User: An arginine, the first of an adjacent pair near the end of a helix, stands out on my target, the phage gp6-like head-tail connector protein. What does an antibody Fv need to fit the surface around it?

Target: MTDADILVILKVDLQLSTTALDDYLSALIASAKEYIATEGIVLSTSTGDAMLVEMYAAYLYRQRREKVVAMPRMLRWALNNRLFEQKVGD

Starting design: VH: QVKLQQSGAEFVKAGASVKLSCKTSGYNFLVLNLHWVKQSPGQGLEWIGEIGVFDEETNYNQKFKGKATLTVDKSSSTAYMHLNSLTSEDSAVYYCTSGHGILPSWGQGTTVTVSS VL: DIELTQSPLSLPVSLGDQASISCTSSQSLLDSYGYTALHWYLQKPGQSPKLLIYTVSDRASGVPDRFSGSGSGTDFTLKISRVEAADLGIYFCSQSLGDTYTFGGGTKLEIK

Advisor: The starting design has no reliable predicted placement, so its contacts are unknown. All structures and binding changes here are computed from modelled interfaces, not measured. Numbering is sequential along each chain, and antibody residues carry VH or VL.

User: What happens with VH L30→V, VH I51→V and VL L97→T?

Advisor: The calculation disfavors them. Neither design settles convincingly on the target, so contacts cannot explain why.

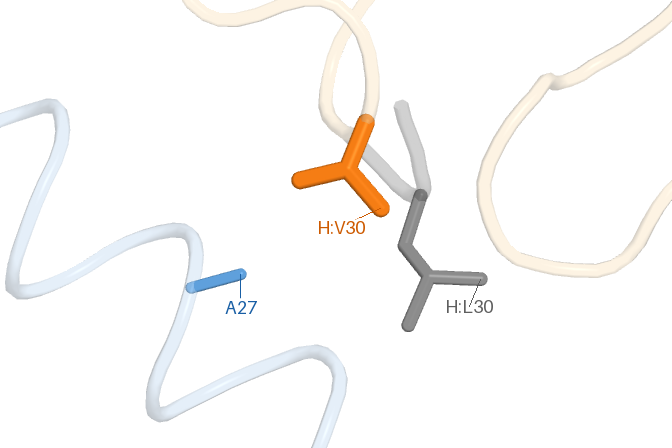
VH L30→V is shown near target A27, with the old side chain gray, the new one orange and the target's residues blue. These views use one predicted model apiece and draw its polar contacts as dashes; the text goes by what most predictions agree on, which may be fewer bonds.

User: And VH H100→R, in the third VH loop?

Advisor: This is expected to be a weaker binder than the start. The side chain becomes longer and positively charged, but its placement remains uncertain.

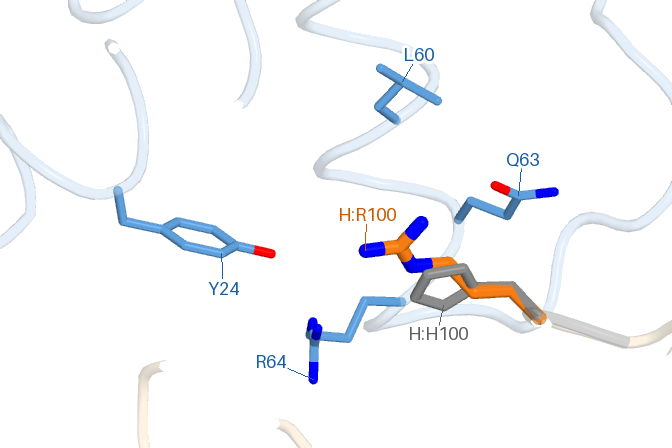
VH H100→R is shown with target Y24, Q63 and R64.

User: What about VH V31→M, in the first VH loop?

Advisor: It is disfavored too, again without a trustworthy structure to interpret. The start remains the best design so far.

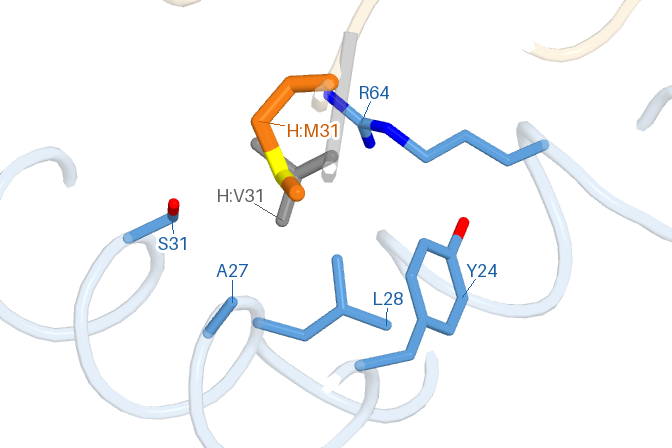
VH V31→M is shown with target Y24, A27 and L28.

User: And VH V31→I?

Advisor: The modelled interface improves, making this the best design so far. The antibody now has a credible placement, with VH I31 against Y24, A27 and L28 on a target helix. Isoleucine keeps valine's branching and adds a carbon, which may fill this hydrophobic patch better than either short valine or flexible methionine.

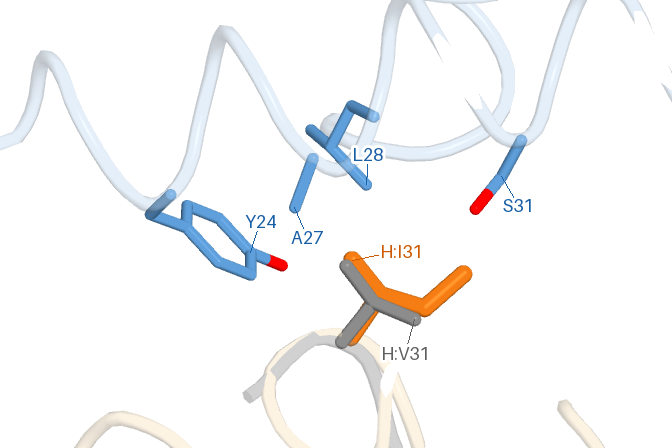
VH V31→I is shown with target Y24, A27 and L28.

User: From there, what do VH L30→E, VH G52→E and VL S96→I do?

Advisor: They are strongly disfavored, and the placement becomes uncertain again. Beforehand, VH L30 rests on target Y24, VH G52 grazes target R64, and VL S96 skims target K67 and V69. Charging a hydrophobic contact or crowding the two small positions could be responsible.

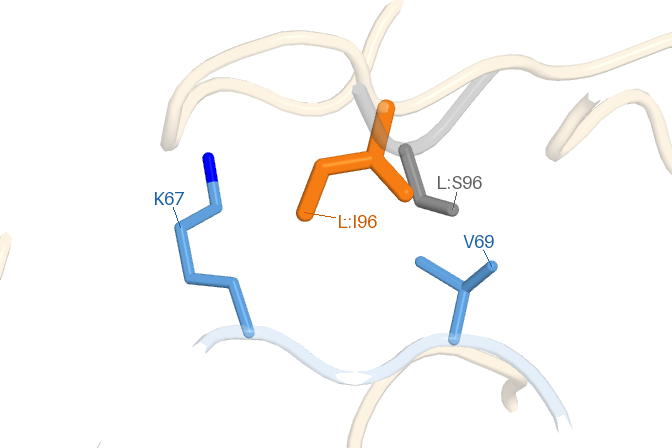
VL S96→I is overlaid on the earlier design's pose, with target K67 and V69.

User: How about VH E57→D with VL D99→K?

Advisor: The pair is expected to give a much weaker binder, with no dependable placement. VH E57 originally lies just within reach of target R64, as VL D99 does of target K67. Shortening one acid and reversing the other's charge plausibly spoils the match to this basic stretch.

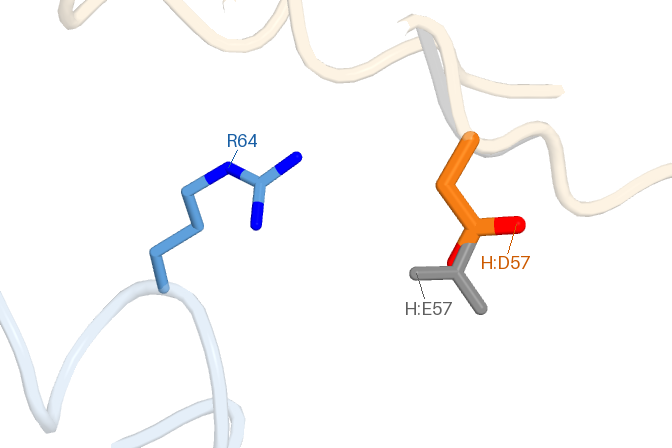
VH E57→D is shown with target R64.

User: What comes of VL Y35→T and VL T55→I?

Advisor: The calculation favors them, and both are carried forward. VL I55 lies against target V69 and A70, where threonine covers only V69, while the smaller VL T35 mostly withdraws from target A70. VH I31 gains a backbone hydrogen bond to target R64, and VH D55 loses its salt bridge to that arginine. Better hydrophobic cover of the target loop may help, but neither mutation is tested alone.

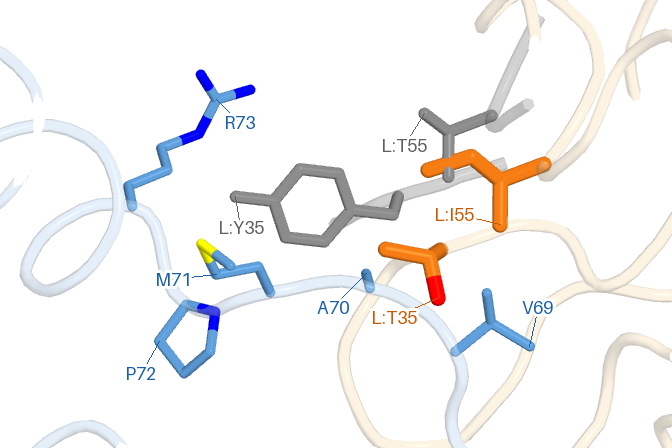
VL Y35→T and VL T55→I are shown with target V69, A70 and P72.

User: And VH H100→Y, VH G101→L and VL D31→Y together?

Advisor: The modelled interface deteriorates sharply, leaving no reliable placement. In the best design so far, VH H100 sits against target Q63 and R64, VH G101 brushes target V69, and VL D31 has no consistent contact. Three larger side chains may be more than the space allows.

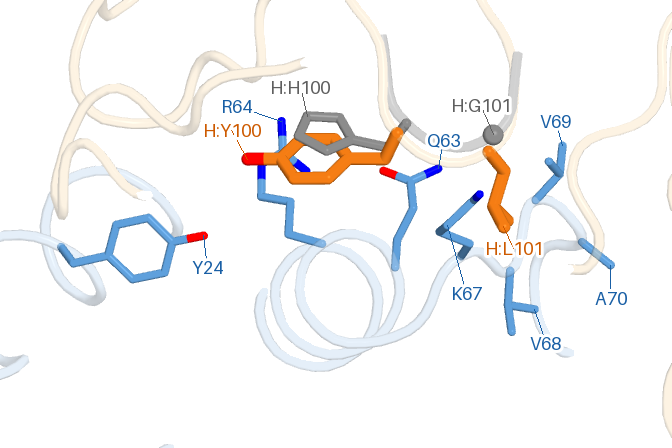
VH H100→Y and VH G101→L are overlaid on the earlier design's pose, with target Q63, R64 and V69.

User: What about VH G26→D, VH F54→Y and VL A37→L?

Advisor: This is expected to be a stronger binder, and all three stay. VH Y54 keeps the ring contacts with target L21 and Y24 and adds a hydrogen bond to the backbone of target A20. VL L37 reaches target V69, which alanine does not, while VH position 26 still has no stable partner.

Elsewhere, the VH D55 salt bridge to target R64 returns, and VL Y33 hydrogen-bonds to the backbone of target E66. VH I31 gives up its packing on target Y24 and its bond to target R64, and VL I55 loosens from target V69. The gains seem to outweigh the losses, though the credit cannot be divided.

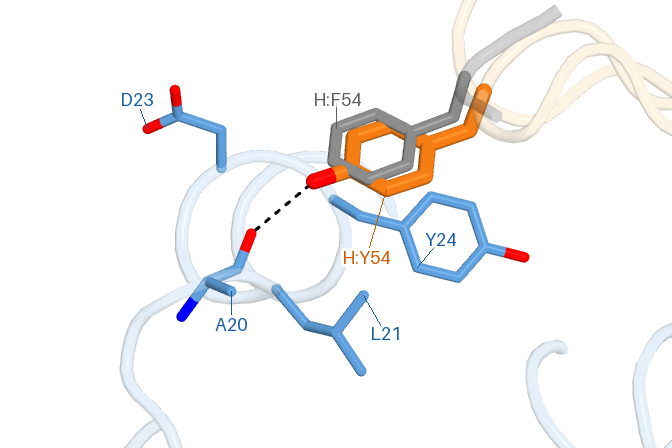
VH F54→Y is shown with target A20, L21 and Y24.

User: How does a round of VH Y54→F, VH G101→S and VL I55→T go?

Advisor: It is disfavored. VH F54 keeps its packing but lacks the hydroxyl to bond with target A20, a plausible cost. VH S101, like glycine, only grazes target V69. Closer contact of VL T55 with target V69, and of VH I31 with target Y24, apparently does not compensate.

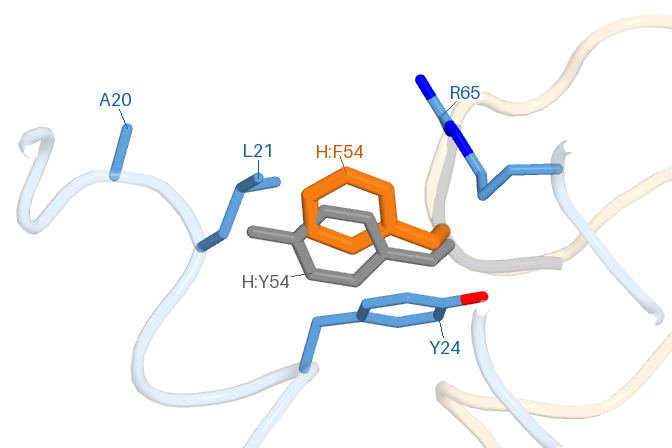
VH Y54→F is shown with target A20, L21 and Y24.

User: And VL L37→E alone?

Advisor: The modelled interface deteriorates. Leucine presses against target V69, whereas glutamate only skims V69 and K67, forming no salt bridge. VL Y33 also loses its hydrogen bond to target E66, despite some new packing there and elsewhere. This position seems to prefer a hydrophobic side chain even with a lysine nearby.

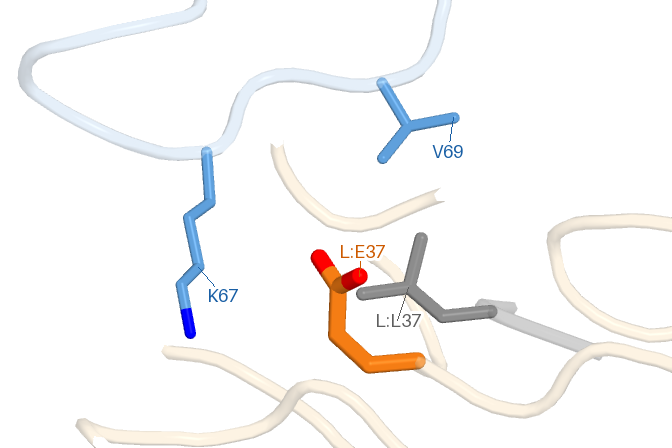
VL L37→E is shown with target K67 and V69.

User: What does VH Y27→V do?

Advisor: It is favored by the calculation and becomes the best design so far. VH Y27 packs against and hydrogen-bonds to target Y35, which valine hardly reaches. With contacts only lost, they do not explain the gain.

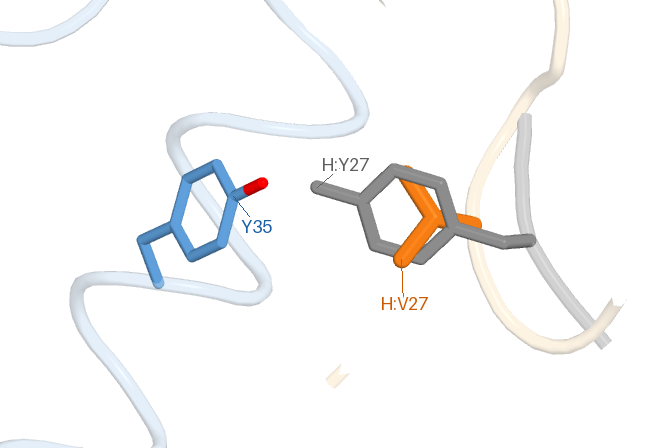
VH Y27→V is shown with target Y35.

User: How about VH I31→V, VH G52→A and VL T36→I?

Advisor: A weaker binder is expected. VH V31 still meets target A27 and L28, VH A52 loses glycine's faint contact with target R64, and VL position 36 remains without a regular partner. Target R64 gains hydrogen bonds with VH H100 and the VH V31 backbone but loses its salt bridge to VH D55, possibly a poor exchange.

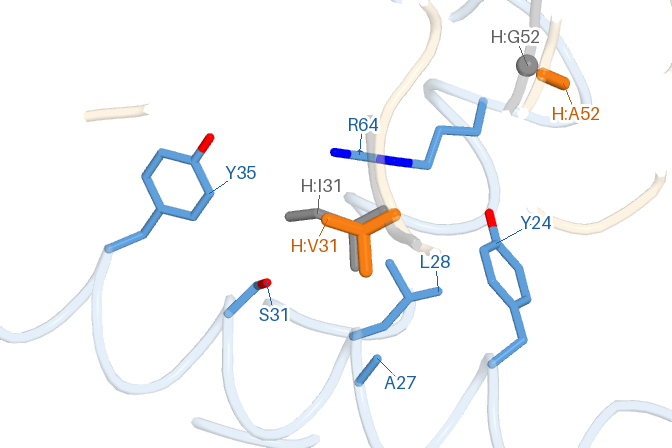
VH I31→V and VH G52→A are shown with target A27, L28 and R64.

User: And VH Y54→H with VL Y33→L?

Advisor: The calculation disfavors the pair. VH H54 keeps target Y24 but loses L21 and the bond to A20. VL L33 loses the bond to target E66 and most of tyrosine's packing on target V68. Each tyrosine combines packing with a hydrogen bond, and new contacts from VH L30 to target D23 and VL I55 to target V69 seem insufficient to replace them.

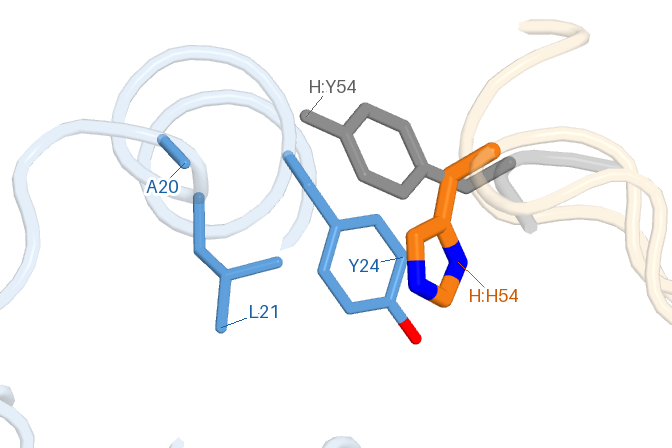
VH Y54→H is shown with target A20, L21 and Y24.

User: What about VH H100→Y by itself?

Advisor: Here the modelled interface deteriorates. Tyrosine retains histidine's contacts with target Q63 and R64 and adds a hydrogen bond to R64. However, the VH D55 bridge to that arginine and the VL Y33 bond to target E66 both disappear, suggesting that the larger ring disturbs the surrounding fit.

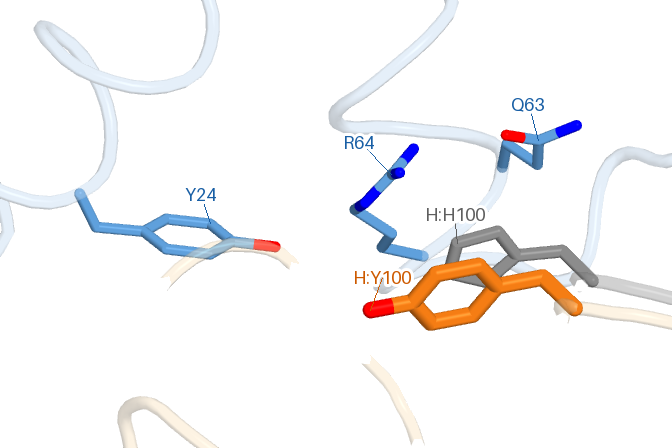
VH H100→Y is shown with target Y24, Q63 and R64.

User: And VH N33→Y?

Advisor: That is expected to be a far weaker binder. Asparagine brushes target R64, while tyrosine leans on it. VH H100 shifts from target Q63 to K67, and the VH D55 bridge to target R64 and the VL Y33 bond to target E66 are lost. VH I31 gains a backbone bond to target R64 and VL I55 closes on target V69, but bulk beside the arginine appears to cost much more.

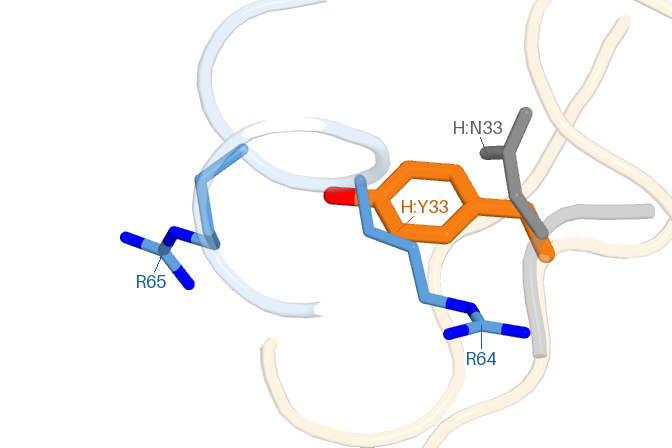
VH N33→Y is shown with target R64 and R65.

User: Which design is best overall?

Advisor: The one carrying VH G26→D, Y27→V, V31→I and F54→Y, with VL Y35→T, A37→L and T55→I. Its interface is confidently predicted, and it is expected to be a far stronger binder than the start.

Final design: VH: QVKLQQSGAEFVKAGASVKLSCKTSDVNFLILNLHWVKQSPGQGLEWIGEIGVYDEETNYNQKFKGKATLTVDKSSSTAYMHLNSLTSEDSAVYYCTSGHGILPSWGQGTTVTVSS VL: DIELTQSPLSLPVSLGDQASISCTSSQSLLDSYGTTLLHWYLQKPGQSPKLLIYIVSDRASGVPDRFSGSGSGTDFTLKISRVEAADLGIYFCSQSLGDTYTFGGGTKLEIK

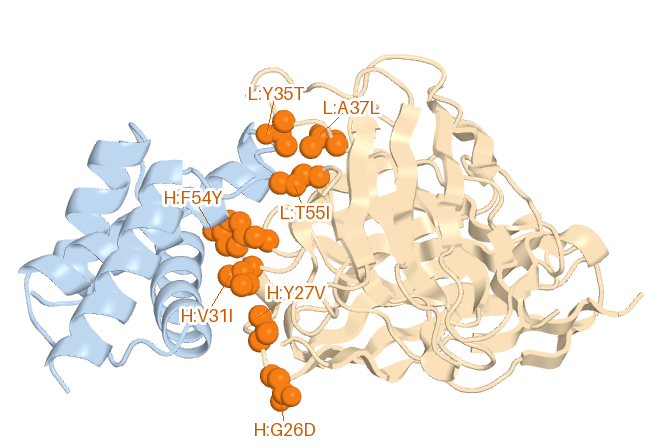
The whole final complex is shown with the target pale blue, the binder pale orange and side chains that differ from the start as orange spheres.

User: So what does this target want from a binder?

Advisor: The predictions favor branched hydrophobic side chains on two patches: isoleucine at VH 31 against target A27 and L28, and leucine at VL 37 against target V69. They also favor tyrosines that both pack and bond to the target backbone, with VH Y54 serving target A20, L21 and Y24, and VL Y33 serving target E66 and V68. At the basic center, the favored arrangement pairs acidic VH D55 with target R64 and R65, while VH H100 rests on target Q63 and R64. Valine is preferred to tyrosine at VH 27, for unclear reasons.

The predictions argue against tyrosine at VH 33 or VH 100, glutamate at VL 37, and jointly shortening VH E57 and reversing the charge of VL D99. Losing the VH D55 bridge to target R64 usually, though not always, accompanies a disfavored design, so weigh each new contact against what it displaces.